The target is the excisionase from Lactobacillales.

Target sequence: MSKENEAEWVNKDGLIQRFEGLNRNTLNALLMEMRNNTEFHEYVINPTQRLVWINVEGFLKFLKWKAHERGY

Starting nanobody, numbered sequentially along the chain: QWQLVESGGGLVQAGGSLRLSCTASGFPVSEYRMAWYRQTAGNEREWVAFIIRLGLTPYAKSVKGRFTISRDNAKNTVYLQMNSLKPEDTAVYYCATVDTSPYGRNDFHWGQGTPVTVSS

The two are predicted to dock like this:
């Protein structure tokens, strides 16, 4: 069974569909933050200039990290 | 100076296999996002695979399950193992580093390319 070893990469619409309340403007801001972070930029790739793929697990880690940074 | 030198291309029958190599000098491949792209005449370069610094390996849909990108840090080399080759895989294959700005703009450092021909 190799499901745990496969990275799941989705486009922006794929993330928006997965996360209730996530809109494109908010996602674009989060992706810019991820690209500016030395750890989290690894989870955002641009195979072409107009195509963005985001690692789903990496996105979740980023959101958890942001929640901790804000001192919940 | 950063340099990337591809090798291993050639002529192969459909269903066959090839392993491409990309040896880097001037920087360690382990510290950068590395990629393979390919190009047919008259077309833009098509993305094939990445290996990111963390070791994750996303693939284009057309090659997933048939191609494997890997790296050997001791040899400062990135590989593309190509199995179950099809005539549609015929192209010049390029190794690259990819640096993507916070605004999503790619900067590439390209190798010279290695041609692969898959005959039916």
């Amino acid at each position: 069974m190799s499901k745990e070893n496969e990275a799941e990469w989705v486009n922006k619409d794929g993330l928006i569909q997965r996360f209730e309340g996530l809109n494109r403007n908010t996602l674009n801001a989060l992706l810019m933050e991820m690209r500016n972070n030395t750890e989290f930029h690894e989870y955002v790739i641009n195979p072409t200039q107009r195509l963005v793929w985001i690692n789903v697990e990496g996105f979740l880690k980023f959101l958890k990290w942001k929640a901790h940074e804000r001192g919940y | 100076q950063w340099q990337l030198v591809e090798s291993g291309g050639g002529l192969v029958q459909a269903g066959g296999s090839l392993r491409l190599s990309c040896t880097a000098s001037g920087f360690p491949v382990s510290e950068y996002r590395m990629a393979w792209y390919r190009q047919t005449a008259g077309n833009e370069r098509e993305w094939v695979a990445f290996i990111i610094r963390l070791g994750l390996t996303p693939y284009a849909k057309s090659v997933k399950g048939r191609f494997t990108i890997s790296r050997d840090n001791a040899k400062n080399t990135v590989y593309l193992q190509m199995n179950s080759l099809k005539p549609e895989d015929t192209a010049v294959y390029y190794c690259a580093t990819v640096d993507t700005s916070p605004y999503g703009r790619n900067d590439f450092h390209w190798g010279q390319g290695t041609p692969v021909t898959v005959s039916s």

All structures and binding effects here are computed rather than measured, and may be mistaken.

How would you characterise the effect of R53N/P102W/R105N on binding?

Result: Unfavourable; predicted binding suffers. In the starting binder, R53 in the CDR2 loop and P102 in CDR3 make backbone hydrogen bonds to target E42 and R35, respectively. P102 also rests against target N36, while R105 only grazes target Q49. The variant cannot be placed reliably, so the cause is unresolved, and the starting design remains the running best.

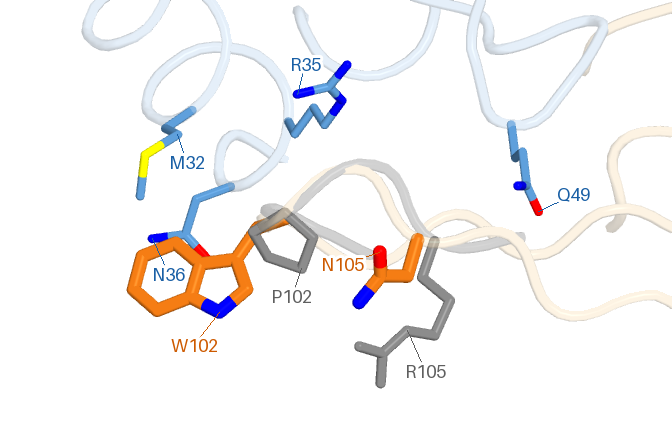
P102W and R105N near target M32, R35, N36 and Q49, with old side chains gray, new ones orange and target residues blue. Dashes in these pictures mark polar contacts in a single prediction; the description keeps to bonds found in a majority of the models.

What is your verdict on G104T?

Result: Strongly detrimental, by prediction. The backbone of binder G104, in CDR3, hydrogen-bonds to target N46. Glycine fits tight spaces and allows turns that branched threonine resists. Either could matter, though there is no dependable model of this variant to check. Glycine stays.

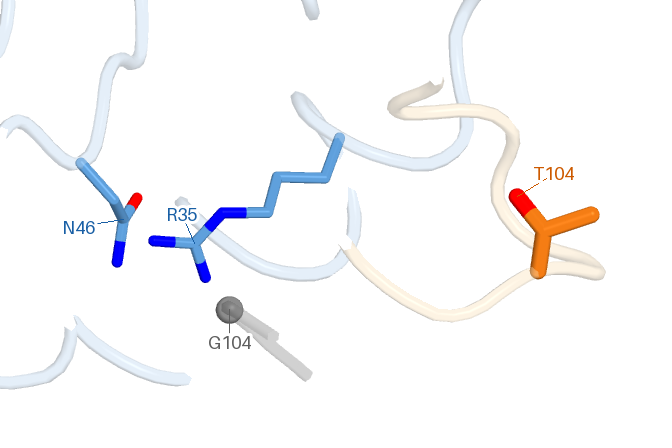
G104T overlaid on the earlier design's pose, beside target R35 and N46.

What happens when the binder carries R33F/I52T/N106L?

Result: Predicted binding deteriorates. Binder R33, in CDR1, hydrogen-bonds to the target backbone at H41 and V44, as N106 in CDR3 does at N46. In CDR2, I52 lies against target W9 and E42. Phenylalanine and leucine side chains cannot supply those bonds, a plausible cost, but the new arrangement is uncertain. None of the substitutions is kept.

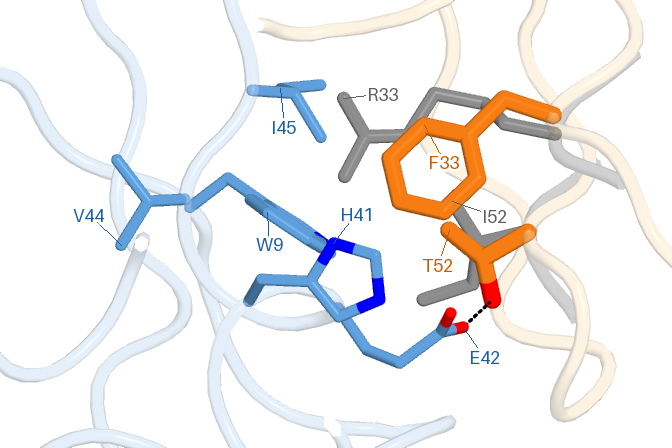
R33F and I52T with target W9, H41, E42, V44 and I45.

Does I52N/S101D/P102A make the nanobody bind better?

Result: Yes, predicted binding goes up. Binder N52 gives up isoleucine's contact with target W9, but stays against E42 and adds a hydrogen bond to its backbone. In CDR3, A102 keeps the backbone bond to target R35 while losing contact with N36, and D101 hardly reaches R35, like the serine before it.

Nearby, binder R33 gains a salt bridge to target E42, R53 trades its backbone bond to E42 for packing, and F50 loses contact with target N46. A better polar fit around E42 may explain the gain, though no substitution is tested alone. This becomes the running best.

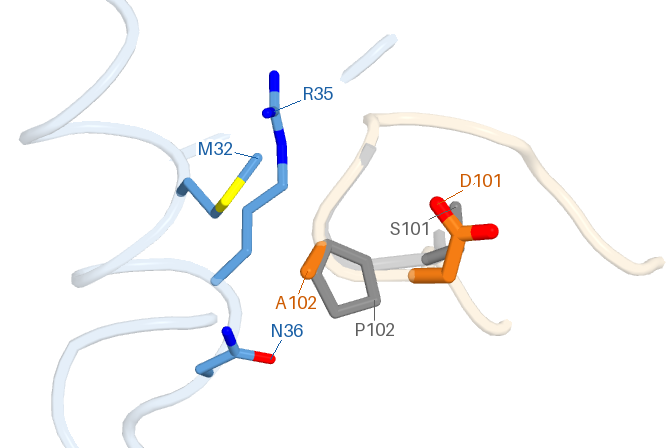
P102A and S101D with target M32, R35 and N36.

What effect would you expect from R33N/R53K/A102N?

Result: Unfavourable; modelled binding weakens. The short binder N33 loses arginine's bonds to target H41 and V44, its salt bridge to E42 and its packing against I45. K53 preserves its own salt bridge to target E42 but lacks arginine's bond to the T38 backbone, and N102 bonds to target N36 in place of R35. The losses at position 33 may outweigh new packing elsewhere, including binder W47 against target L51. The running best stands.

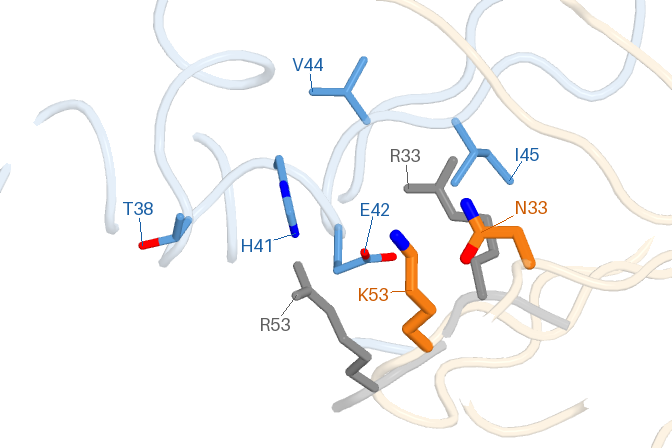
R53K and R33N with target T38, H41, E42, V44 and I45.

How would you judge P58L/G104I?

Result: Strongly detrimental in the prediction, and not kept. Binder P58, in CDR2, nestles against target W9, I45 and W53, while G104 bonds to target N46. No trustworthy structure emerges. The earlier G104T step casts suspicion on another branched residue at 104, although P58L may contribute.

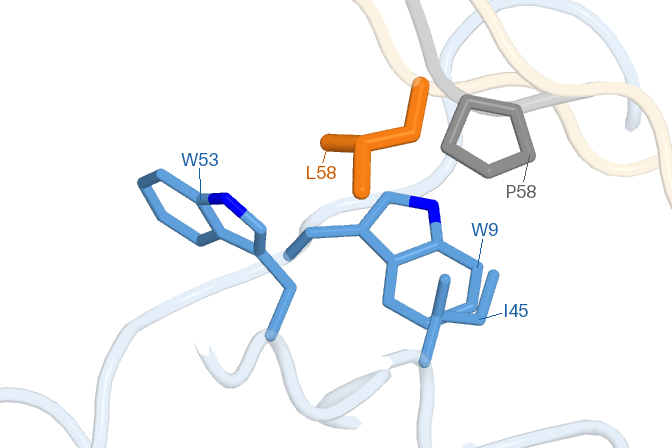
P58L with target W9, I45 and W53.

What becomes of binding with Y59L/N106T?

Result: It is predicted to improve. Binder T106 retains the hydrogen bond to the target N46 backbone, and its own backbone now bonds to target Q49. Position 59, in CDR2, only brushes target W53 with either side chain. Meanwhile, binder R33 shifts its bond from the backbone of target H41 to the side chain and settles against H41 and E42, and R53 loses its bond to target T38. Compact threonine may seat CDR3 better, but the substitutions are not separated. Both enter the running best.

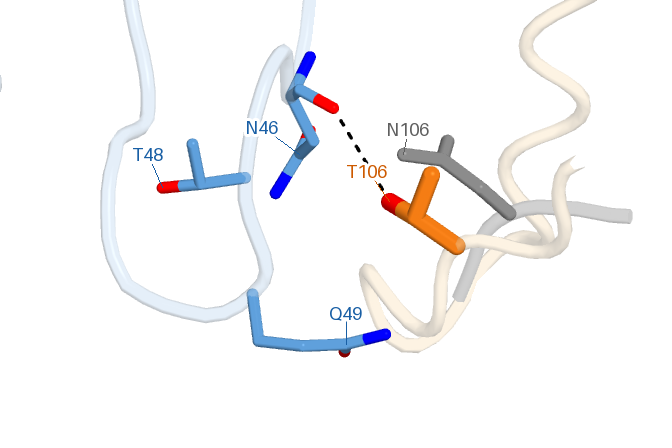
N106T with target N46, T48 and Q49.

Does R33Q strengthen binding to the target?

Result: Yes, computed binding goes up. Binder R33 lies against target H41, E42 and I45, hydrogen-bonds to H41 and the V44 backbone, and forms a salt bridge with E42. Q33 replaces all this with a hydrogen bond to E42, so the contacts alone do not explain the gain. Perhaps a neutral amide is less costly to withdraw from water than a charged group. Q33 is carried forward.

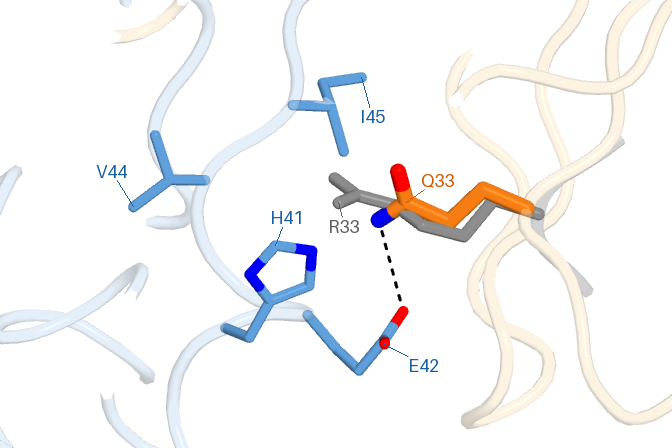
R33Q with target H41, E42, V44 and I45.

How does Q33N/T106N affect binding?

Result: Very unfavourably; predicted binding falls sharply. Binder N33, a carbon shorter than glutamine, loses the hydrogen bond to target E42. N106 still bonds to target N46 but no longer to Q49. Binder F50 also parts from target P47, although R53 gains a bond to target H41. Reach at 33 and loop fit at 106 may both matter, and Q33 and T106 stay.

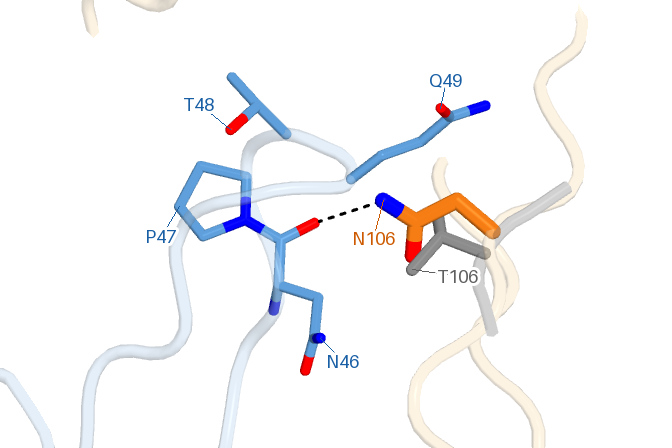
T106N with target N46, P47, T48 and Q49.

Your verdict on N52R/L56W/L59Y?

Result: Highly detrimental, as computed. In CDR2, binder N52 bonds to the target E42 backbone, L56 leans on target W9 and Y43, and L59 is peripheral. Every replacement is larger, so crowding is plausible, but the variant's placement is too uncertain to show it. The running best is unchanged.

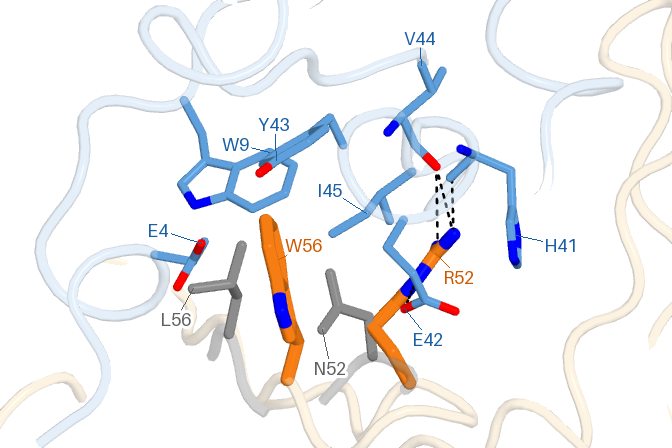
L56W and N52R with target E4, W9, H41, E42, Y43, V44 and I45.

What happens to binding with R53K/L59V/D101S?

Result: It is expected to stay about level. Binder K53 reproduces arginine's salt bridge, packing and backbone hydrogen bond with target E42, suggesting that either positive side chain serves. Binder positions 59 and 101 still only skim target W53 and R35, respectively. With no clear gain, the substitutions are not adopted.

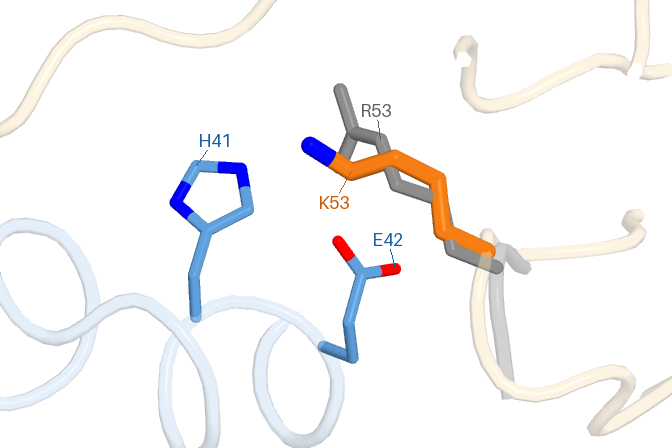
R53K with target H41 and E42.

Does the nanobody bind better with L54N?

Result: No, it is predicted to bind worse. Binder L54, in CDR2, sits against target E42 and Y43. Asparagine keeps the E42 contact and adds a backbone hydrogen bond there, but leaves Y43, and binder Q33 loses its bond to E42. The new polar contact apparently cannot repay that loss and the loss of nonpolar packing on the tyrosine. Leucine stays.

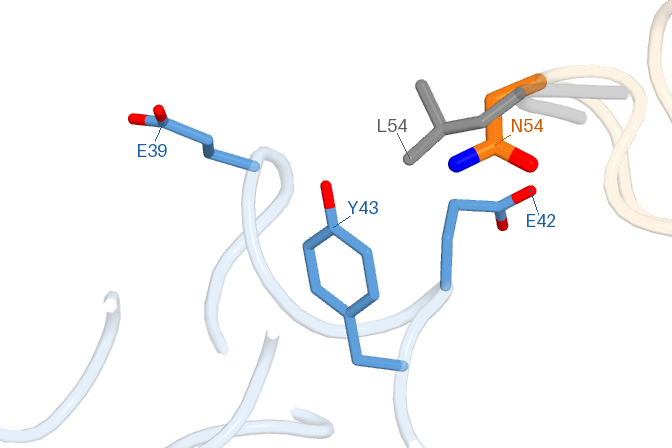
L54N with target E39, E42 and Y43.

How would you describe the effect of R53Y/L56V/F108M?

Result: Very unfavourable; modelled binding suffers badly. Tyrosine removes the binder charge that pairs with target E42, valine shortens the side chain facing target W9 and Y43, and methionine replaces the CDR3 ring resting on target P47. Any of these could hurt, and no reliable complex is available to examine. All are set aside.

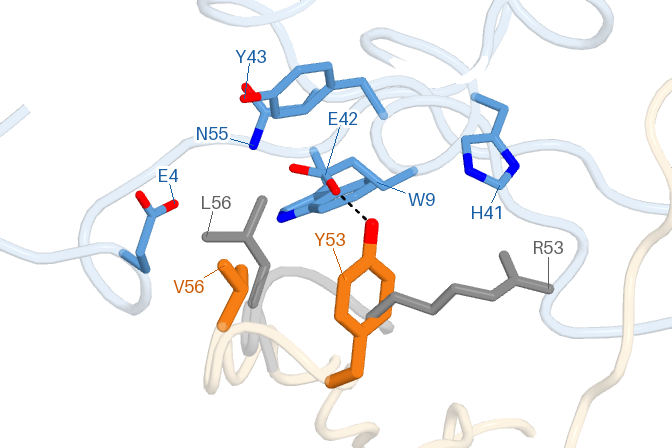
R53Y and L56V with target E4, W9, H41, E42, Y43 and N55.

What is the verdict on N52H/R53S/L56F?

Result: Strongly detrimental to predicted binding. This step alters binder N52 and R53, which both hold target E42, and puts a rigid ring where L56 meets target W9 and Y43. The new contacts cannot be established. Still, every variant lacking a positive charge at binder 53 has fared worse, always alongside other substitutions. The running best holds.

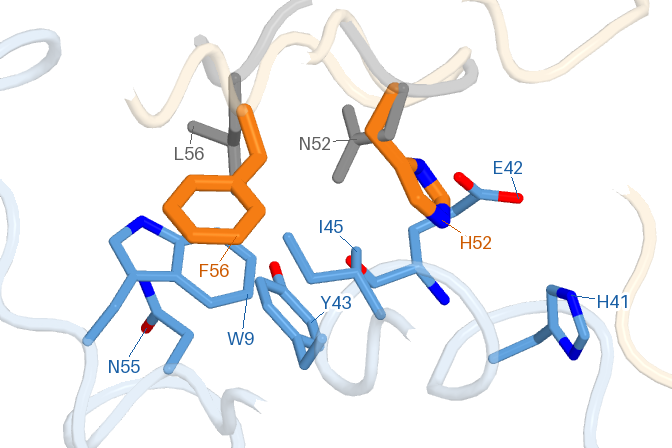
L56F and N52H overlaid on the earlier design's pose, with target W9, H41, E42, Y43, I45 and N55.

Where does binding go when the binder carries L56F/T100Q/T106H?

Result: It is predicted to deteriorate greatly. Binder F56 keeps target W9 but exchanges Y43 for I45 and W53. Binder P58 loses target W9, while Q33 loses its bond to target E42 and N52 its packing there. In CDR3, Q100 adds a bond to the target N46 backbone, and H106 gains packing against target N46 and T48 but drops the Q49 bond. The larger side chains seem to win contacts at the expense of more useful ones. None is retained.

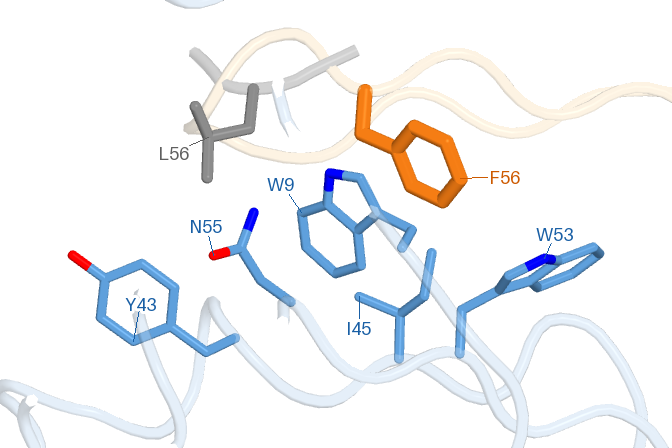
L56F with target W9, Y43, I45, W53 and N55.

Is binding any better with N52G/D101T?

Result: No, computed binding is worse. Without a side chain, binder G52 loses the hydrogen bond and packing with target E42, while T101 remains marginal beside target R35. Binder Q33 and L54 gain contacts with E42, but R53 loses its packing there, L54 leaves target Y43, and F50 leaves target P47. This suggests that N52 helps organise CDR2. The variant is dropped.

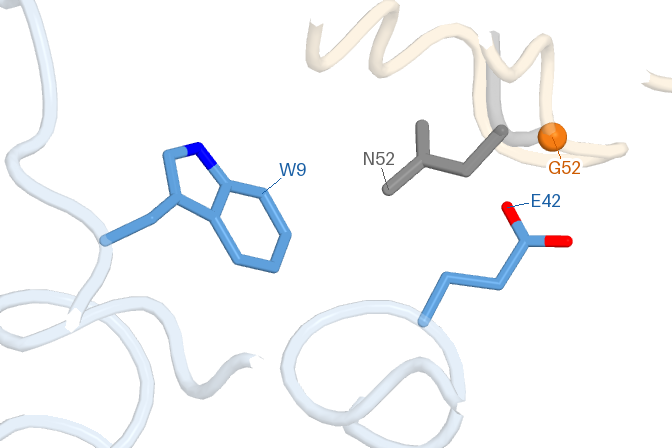
N52G with target W9 and E42.

What is the effect of P58L/L59F/Y103F?

Result: Unfavourable; predicted binding declines. Binder L58 meets target W9, I45 and W53 just as proline does, F103 in CDR3 still lies against target M32, and F59 loses only a glancing touch with target W53. These contacts leave the decline unexplained, though proline's rigidity may help shape the loop. The running best is kept.

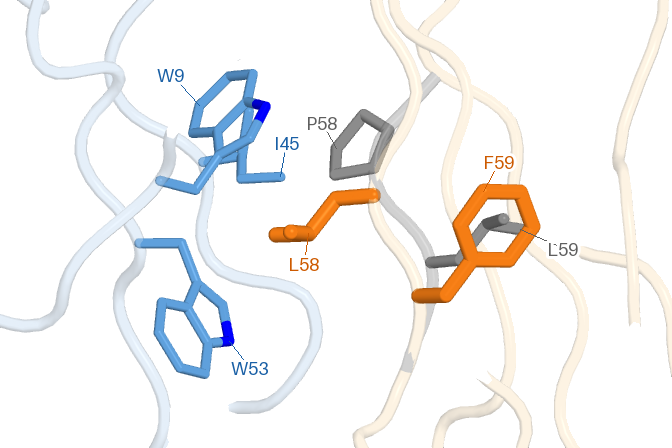
P58L and L59F with target W9, I45 and W53.

The best design overall carries R33Q/I52N/Y59L/S101D/P102A/N106T. It is predicted to bind far better than the start, with moderate confidence in the modelled interface.

Final sequence: QWQLVESGGGLVQAGGSLRLSCTASGFPVSEYQMAWYRQTAGNEREWVAFINRLGLTPLAKSVKGRFTISRDNAKNTVYLQMNSLKPEDTAVYYCATVDTDAYGRTDFHWGQGTPVTVSS

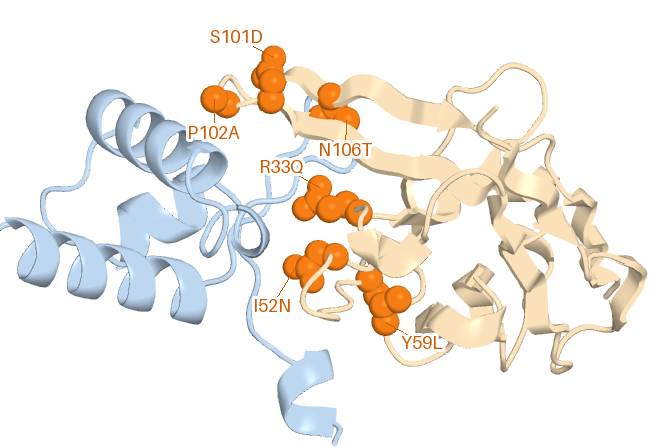
The final complex, with the target pale blue, the binder pale orange and side chains that differ from the start as orange spheres.

What, then, does this target want from a binder? Around target E42, the predictions favour polar partners of suitable length: glutamine at binder 33, asparagine at 52, and arginine or lysine at 53. Only R33Q shows its benefit in isolation. Against target W9, Y43, I45 and W53, they favour the moderately sized nonpolar group of binder L54, L56 and P58. Binder aromatics Y37, W47, F50 and F108 surround target P47, though their individual importance is untested.

Along CDR3, the favoured design uses small residues whose backbones bond to the target: A102 to R35, G104 to N46 and T106 to Q49. Binder positions 59 and 101 appear more tolerant. The predictions argue against branching at 104 and asparagine at 54 and, on evidence from combined substitutions, against asparagine at 33, bulky rings at 56 and losing the positive charge at 53.